# Side-chain replacements in a nanobody against a DUF1883 domain

The nanobody covered a surface of the DUF1883 domain-containing protein from Achromobacter sp. AONIH1 where strand and loop segments rich in glycine and tyrosine lay alongside arginine and tryptophan. All structures and effects on binding were computed from modelled interfaces, and none was measured.

Target sequence: MDFLHKREYLHEGDVVVVDCSHRCNIWVTNDTNFSNYKNGRQYRGYGGGYTQLPARIPIPSTGYWNITLDLGGGSANIRHSIQILKA

Starting nanobody sequence: QVQLQESGGGLVQAGGSLRLSCAASGSISSLNPMGWYRQAPGKEREFVAGINYGGGTLYADSVKGRFTISRDNAKNTVYLQMNSLKPEDTAVYYCAVFKDPELMGGPPAPSDVDYWGQGTQVTVSS

Predicted structure:
């Protein structure tokens, strides 16, 4: 499955703001759960499927986080933005 | 103290539709994710769908494309639109409020639930 991915060092209370030209799945995961996501295993993360955008996802703790966007399959050209609002 | 009031269950023919609703009242943050579980006779309670405050959704594979979860944050009310119903969807449907303010990906375990509703019966006849 094709996905867009950005790994960021973020702080508790930061807000990830994601906009996308399509309805999309947006997940924020730690490294272990990003590995699970990438390999098609069960994973945990913050986010989900979004039909109303932009999505705003608060960061629950300081550390490295993986922000992923996917369309649930397909490879359409996706216009998107990822913005970090610092706490 | 939180109370969950479910409605919208009933008997429907296969291929039909039902819309469940669940209003949360009492001492709860409107930021908590809400969702639906179901339990068929002789089976364990299973996750159906969840939605967080920001509108992020998660569905069990068995209901994807047929069920749609939504919420009205101002009313602390969650809805489950159930289309293309099958006899295997027959169960008691329980509204749930999760402990964590953000919905975690993957099917949450029953231990992640803070409050349960009383349940509403959905029966799908063939």
């Amino acid at each position: 499955m094709d996905f867009l991915h950005k790994r960021e060092y973020l702080h508790e209370g930061d807000v990830v703001v994601v906009d996308c030209s399509h309805r999309c799945n947006i997940w924020v995961t730690n490294d272990t759960n990003f590995s699970n996501y990438k390999n098609g295993r069960q994973y945990r993360g913050y986010g989900g499927g979004y039909t109303q955008l932009p999505a705003r996802i608060p960061i629950p703790s300081t550390g490295y986080w993986n922000i992923t966007l996917d369309l649930g399959g397909g490879s359409a050209n996706i216009r998107h933005s990822i913005q970090i609002l610092k706490a | 103290q939180v109370q969950l009031q479910e409605s919208g269950g009933g008997l429907v023919q296969a291929g039909g539709s039902l819309r469940l609703s669940c209003a949360a009242s009492g001492s709860i943050s409107s930021l908590n994710p809400m969702g639906w579980y179901r339990q068929a006779p002789g089976k364990e309670r299973e996750f159906v769908a969840g939605i967080n405050y920001g509108g992020g959704t998660l569905y069990a594979d068995s209901v994807k494309g047929r069920f749609t979860i939504s919420r009205d944050n101002a009313k602390n009310t969650v809805y489950l639109q159930m289309n293309s119903l099958k006899p295997e969807d027959t169960a008691v449907y329980y509204c749930a409020v999760f402990k964590d303010p953000e919905l975690m990906g993957g099917p949450p375990a029953p231990s992640d639930v803070d409050y349960w509703g009383q349940g509403t019966q959905v029966t799908v006849s063939s």

Both chains were numbered sequentially, without an antibody numbering scheme. Initially, the binder's CDR2 residues N52 and T57 hydrogen-bonded to the target backbone at G47 and G49. In CDR3, E102 rested against target Y46, M104 lay against R44, and D112 formed a salt bridge with R44. Each variant was made from, and compared with, the best design so far, termed the working design. All replacements were in the binder.

## N52S/G105S

N52S/G105S was predicted to improve binding and became the working design. In CDR2, S52 gave up the asparagine's hydrogen bond to target G47. In CDR3, where glycine had made only glancing contacts, S105 settled against target Y43 and bonded to its backbone through both main chain and side chain. E102 also gained a salt bridge with R44. The Y43 bonds offered a plausible explanation, although neither replacement was tested alone.

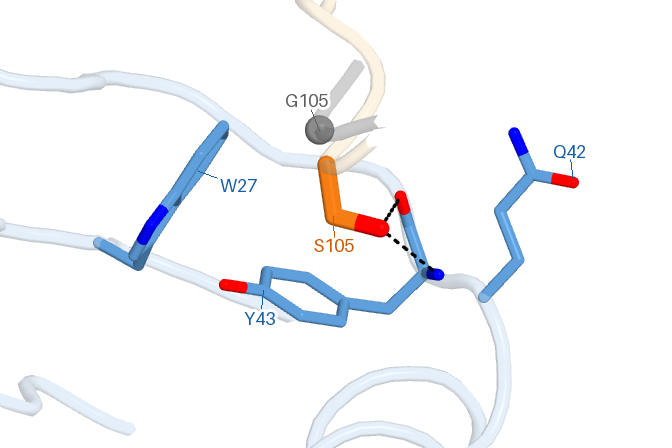
G105S near target W27, Q42 and Y43, with the old binder overlaid on the new pose (old side chain gray, new orange, target residues blue). Each close-up shows one of several predicted models, with close polar atoms joined by dashes; the text goes by what most predictions agree on, which may be fewer bonds.

## G54N

G54N was expected to help and was carried forward. The CDR2 glycine had only brushed target Y50 and R56, whereas asparagine hydrogen-bonded to Y50. Its amide apparently reached a polar partner that glycine could not.

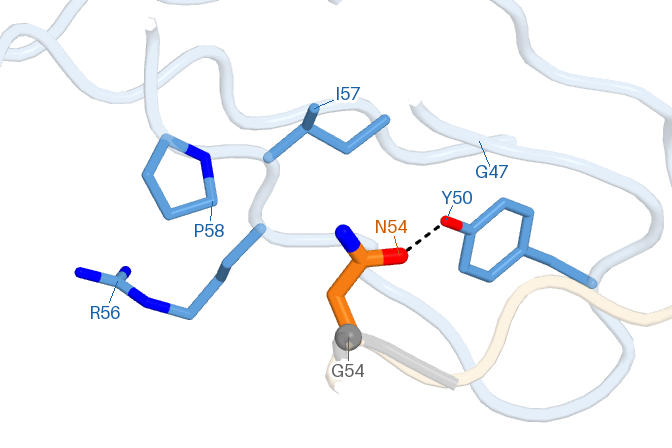
G54N with target Y50, R56 and P58.

## G55S/G56W

G55S/G56W was predicted to impair binding severely and was discarded. Binder G55 had lain loosely beside target G49 and Y50, while the G56 backbone had bonded to Y50. The variant could not be placed reliably on the target. A bulky indole may have crowded this close approach of CDR2, but the two effects were not separable.

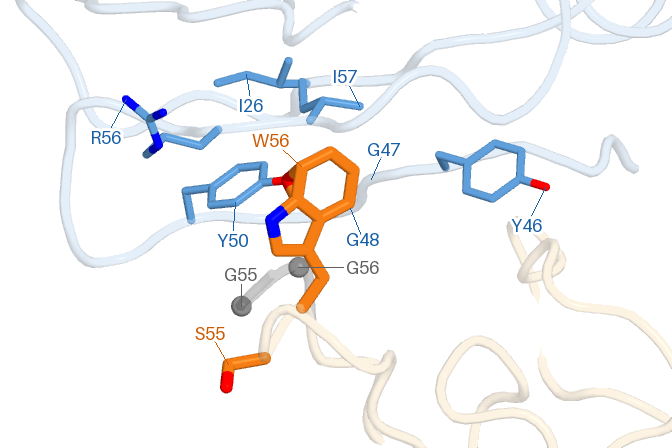
G55S/G56W near target G47, G48 and Y50.

## G56N/S105Y

G56N/S105Y was expected to hurt greatly and was also dropped. It altered both the glycine bonded to target Y50 and the serine bonded to Y43. With no dependable model of the complex, either site could have been responsible, although binder G56 had now been replaced in two heavily penalized variants.

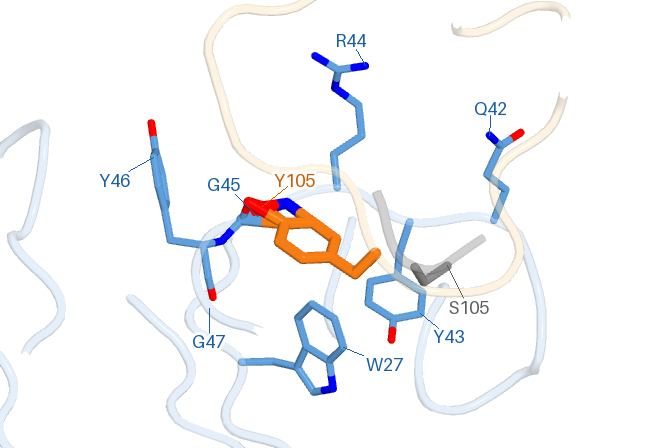
S105Y near target W27, Q42 and Y43.

## D100E/D112E

D100E/D112E was predicted to stabilize the complex and joined the working design. By this stage the salt bridge to target R44 came from D100, and D112 had no consistent contact. The replacements reversed these CDR3 roles, with E112 forming the bridge and E100 only grazing R44. The longer side chain at 112 may have met the arginine at a better angle, though only the pair was assessed.

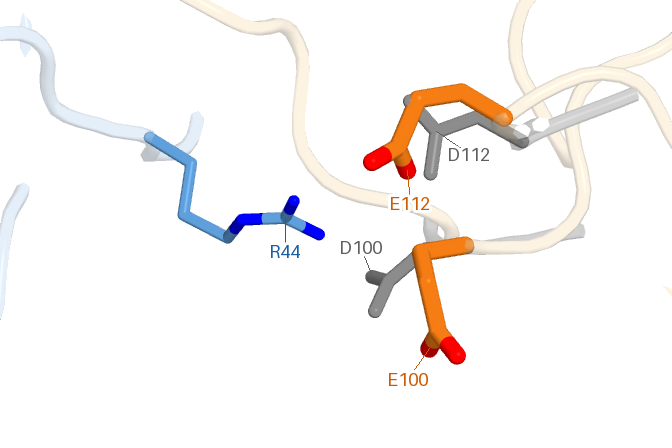
D100E/D112E with target R44.

## T57I

T57I left predicted binding essentially unchanged, so threonine stayed. Isoleucine lacked the hydroxyl that had bonded to the backbone of target G49, but preserved the bond between the two main chains. The hydroxyl therefore appeared dispensable, at least when exchanged for another β-branched side chain.

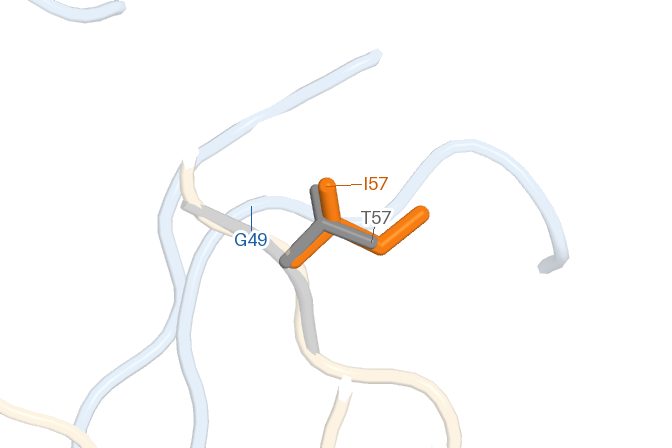
T57I with target G49.

## G56S

G56S alone was predicted to destabilize the complex severely and was rejected. The glycine's backbone had bonded to target Y50, whereas the serine variant yielded no credible docking arrangement. Since even a small side chain had this effect, the site probably lacked room or required a backbone conformation readily available only to glycine.

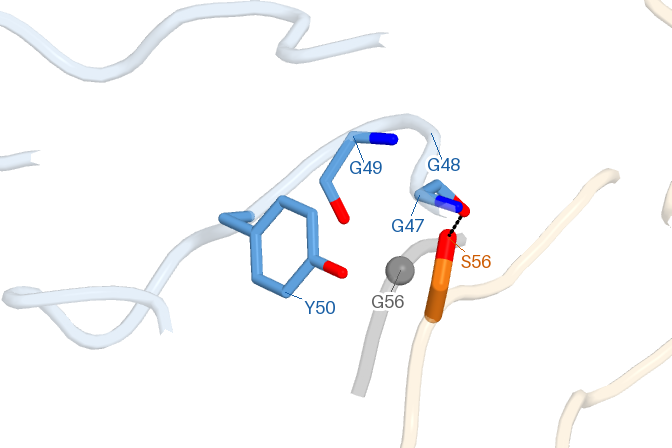
G56S beside target G47, G48, G49 and Y50.

## S52D/T57A

S52D/T57A was expected to hurt substantially and was set aside. D52 bonded to the backbone of target G47, which serine had scarcely reached, and A57 kept only the main-chain bond to G49. Binder L58 gained contact with W27, but binder G56 lost its bond to Y50. The new contacts seemingly did not compensate for a disturbed CDR2.

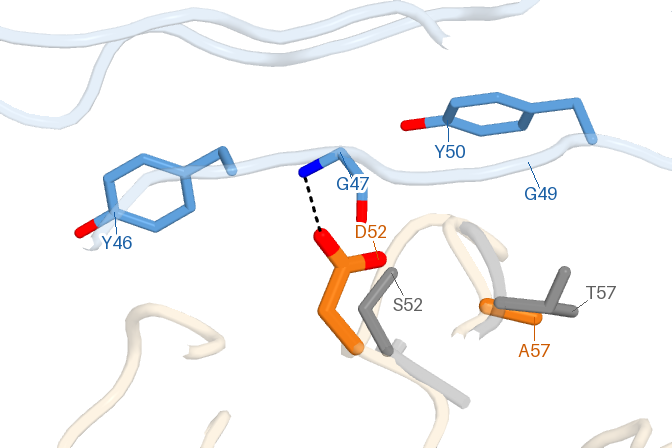
S52D/T57A with target G47, G49 and Y50.

## S52T/L103S

S52T/L103S was predicted to impair binding greatly and was not retained. T52, like serine, made only marginal contact. In CDR3, L103 had leaned on target W27 and bonded to G45 through its backbone, but S103 kept neither interaction. The binder shifted, losing the G56 bond to Y50 and the E102 contact with R44. Removal of a hydrophobic anchor was a plausible cause, though T52 may have contributed.

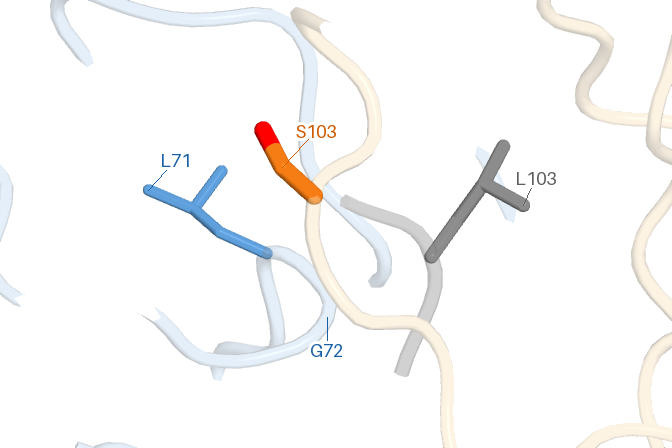
L103S with target L71 and G72, the old binder overlaid on the new pose.

## G106H

G106H was predicted to improve binding and was adopted. Glycine had hardly reached target Q42, whereas the histidine ring lay against it, and binder M104 relinquished its own contact there. The ring presumably covered this polar loop residue more effectively than methionine had.

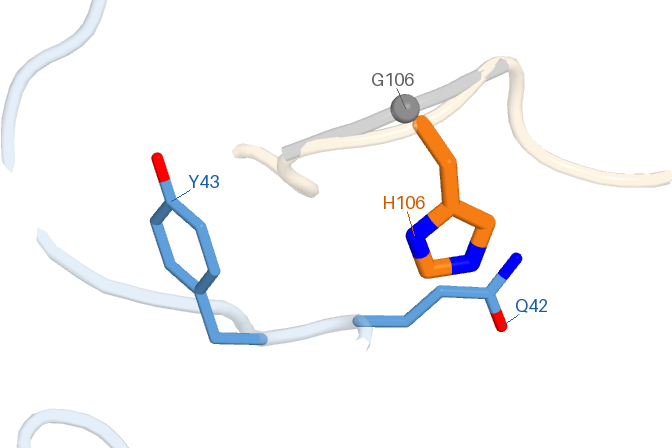
G106H with target Q42 and Y43.

## G55R

G55R made no appreciable difference to predicted binding and was not kept. Arginine added a faint contact with target Q52 to the glycine's faint contacts with G49 and Y50. Unlike its CDR2 neighbour, position 55 appeared to have room for a side chain, but this one found no firm partner.

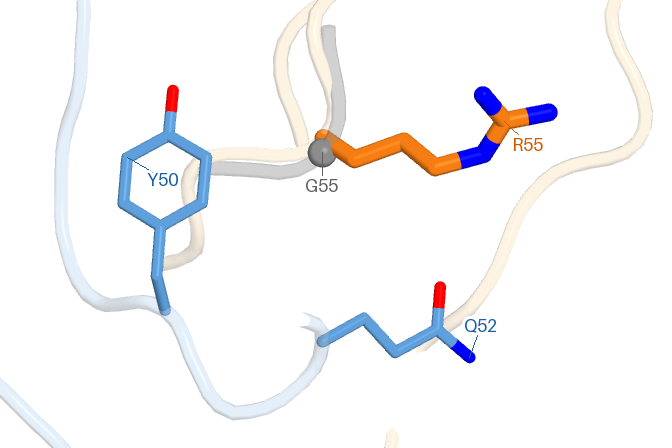
G55R with target Y50 and Q52.

## P101E/H106G

P101E/H106G was expected to hurt, and the working design stood. Glutamate lost most of the proline's contact with target Y46, while the return to glycine removed the ring from Q42, which binder M104 again covered. The earlier gain from G106H suggested that its reversal accounted for at least part of the decline.

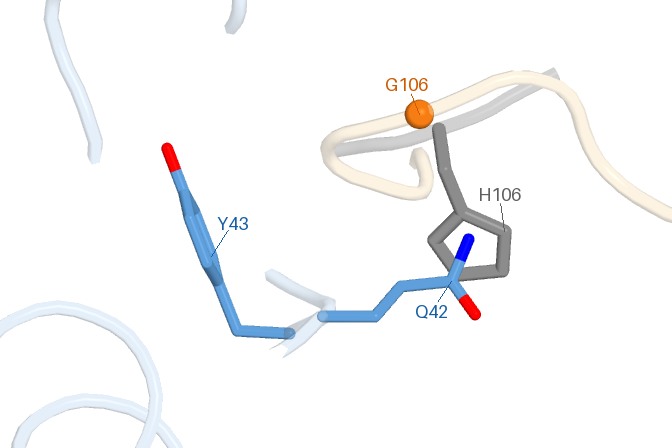
H106G with target Q42 and Y43.

## G55R/P101E

G55R/P101E was predicted to be about neutral and was not adopted. R55 again skimmed target G49, Y50 and Q52, and E101 again loosened the contact with Y46. Because G55R alone had also been neutral, the proline seemed replaceable, pointing to H106G as the main liability in the preceding variant.

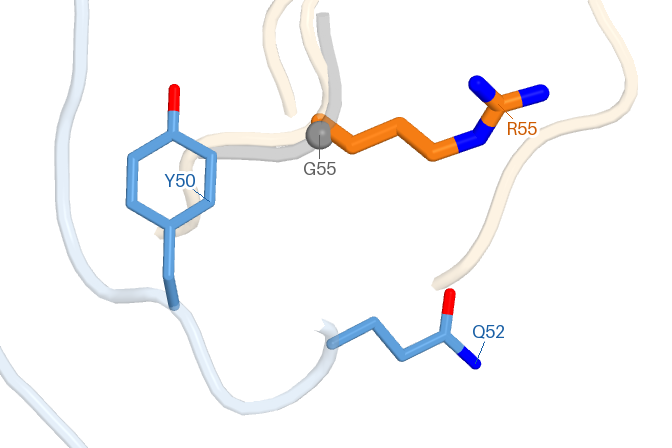
G55R, from the double variant, beside target Y50 and Q52.

## N54V/L103T

N54V/L103T was predicted to destabilize the complex and was discarded. Valine exchanged the hydrogen bond to target Y50 for nonpolar contact with P58. T103 kept the leucine's interactions with W27 and G45 and added bonds to the backbone of G45 and G47. Binder E102 gained a salt bridge with R44, while P101 left Y46. Losing the Y50 bond or some hydrophobic bulk at W27 may have outweighed the added polar contacts.

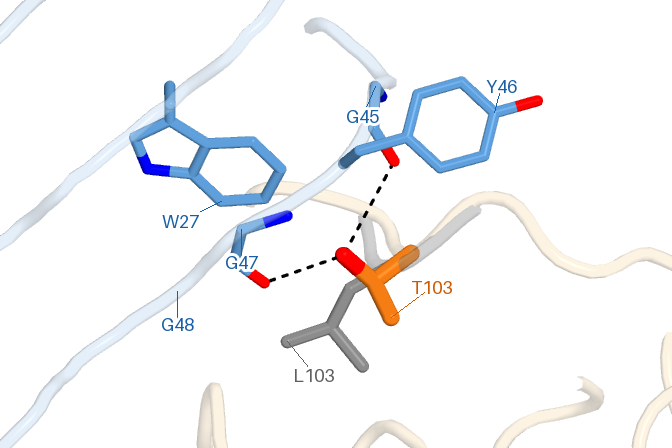
L103T with target W27, G45 and G47.

## N54L/G56A

N54L/G56A was expected to hurt severely and was abandoned. Both original CDR2 residues had bonded to target Y50, and without them no trustworthy complex emerged. The result was consistent with position 56 excluding even a methyl group, although leucine's inability to replace the amide bond could also have mattered.

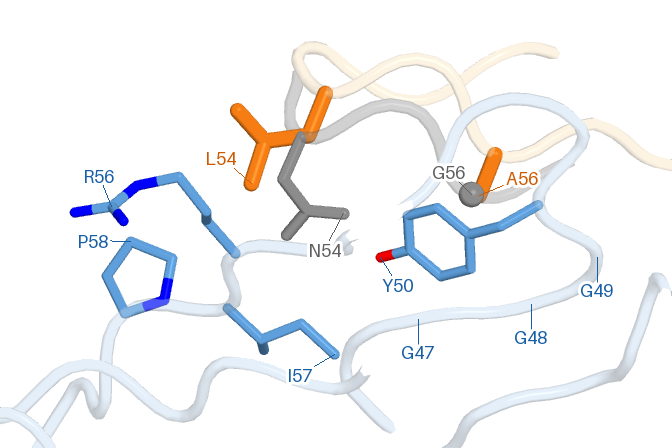
N54L/G56A near target G49, Y50 and P58.

## L103K

L103K was predicted to impair binding greatly, so leucine remained. Lysine preserved the contact with target W27 and the main-chain bond to G45, yet binder G56 lost its bond to Y50 and E102 its contact with R44. The local contacts did not explain the penalty. Accommodating a charge in the leucine's place may have strained the wider interface.

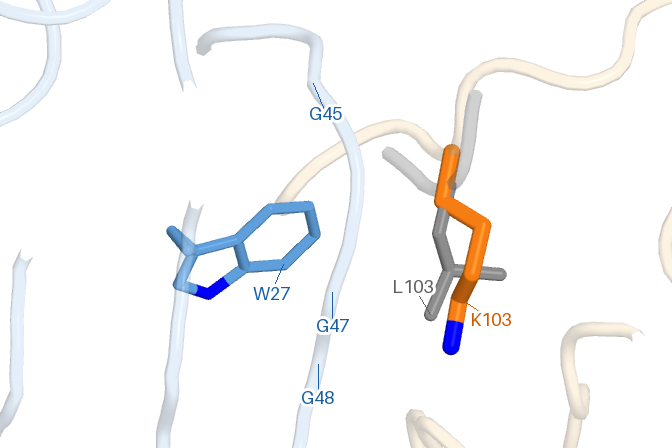
L103K with target W27, G45 and G47.

## S52T/G56H

S52T/G56H was predicted to destabilize the complex severely and was rejected. S52 had been only loosely associated with target G47 and Y50, whereas G56 had bonded to Y50. The variant's placement was too uncertain to assign contacts. Histidine fitted the pattern at position 56, but S52T had also appeared in another strongly disfavored variant.

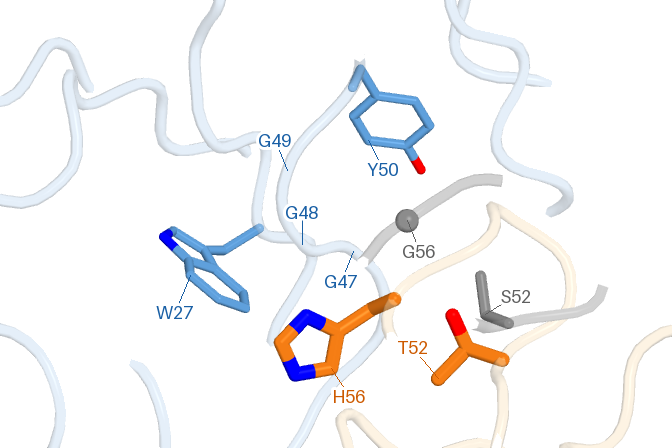
S52T/G56H near target G47, G49 and Y50.

## G56R

G56R was expected to hurt greatly and was not carried forward. In place of the glycine-containing complex, with its backbone bond to target Y50, no reliable arrangement was found. The same result for small serine and long, charged arginine implicated the loss of glycine itself.

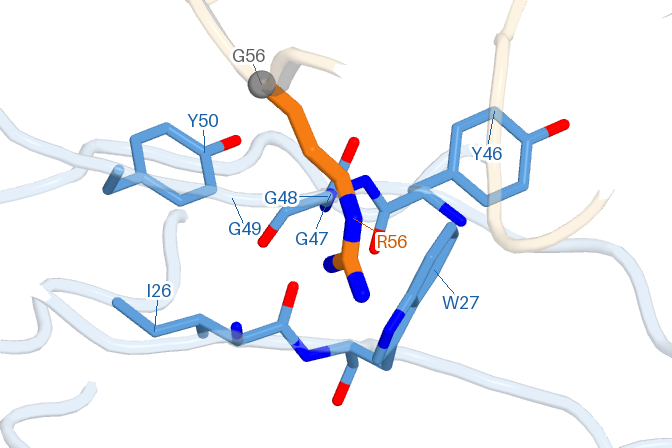
G56R near target W27, G47 and Y50, with the variant overlaid on the earlier design's pose.

## E102G

E102G was predicted to impair binding substantially, and glutamate was retained. This CDR3 side chain had stretched across target R44, G45 and Y46, all of which glycine merely grazed. Binder E100 moved against R44 without rescuing the result. Lost surface coverage, perhaps with greater loop flexibility, was the likely cause.

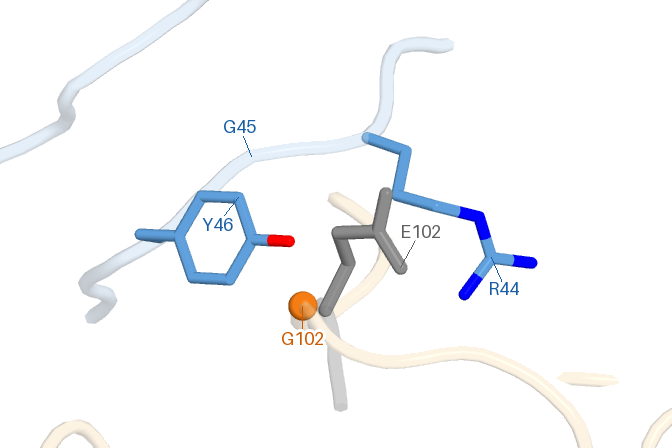
E102G with target R44, G45 and Y46.

## The final design and the preferences of the target

The best design carried N52S/G54N/D100E/G105S/G106H/D112E. Its interface was modelled with confidence, and its predicted binding was far better than that of the starting nanobody.

Final nanobody sequence: QVQLQESGGGLVQAGGSLRLSCAASGSISSLNPMGWYRQAPGKEREFVAGISYNGGTLYADSVKGRFTISRDNAKNTVYLQMNSLKPEDTAVYYCAVFKEPELMSHPPAPSEVDYWGQGTQVTVSS

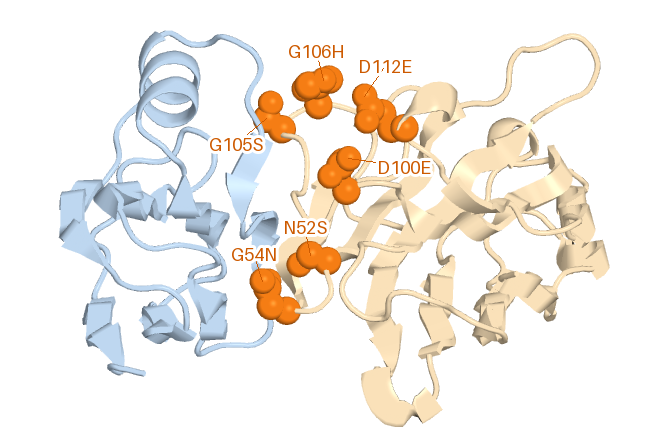
The final complex, with the target pale blue, the binder pale orange and side chains differing from the start as orange spheres.

The predictions favored a binder that followed the target from Q42 to Y50, bonding to its exposed backbone and covering nearby W27. In CDR2, this meant glycine at 56 and an amide at 54, both bonded to target Y50, with the main chain of 57 paired to G49. In CDR3, it meant glutamate at 102 across R44 to Y46, hydrophobic leucine at 103 against W27, and a histidine ring at 106 against Q42, while M104 lay against R44. A small hydroxyl at 105 for the Y43 backbone and glutamate at 112 for R44 were also favored, although each entered with a second replacement.

Binder positions 55, 57 and 101 tolerated arginine, isoleucine and glutamate, respectively, without predicted gain. The predictions argued most strongly against any side chain at 56, lysine at 103 and glycine at 102. Small polar residues at 103, and aspartate or threonine at 52, were disfavored on weaker evidence from paired replacements. Every variant that retained G56 but lost its bond to target Y50 was heavily penalized, whatever contacts it kept or added elsewhere.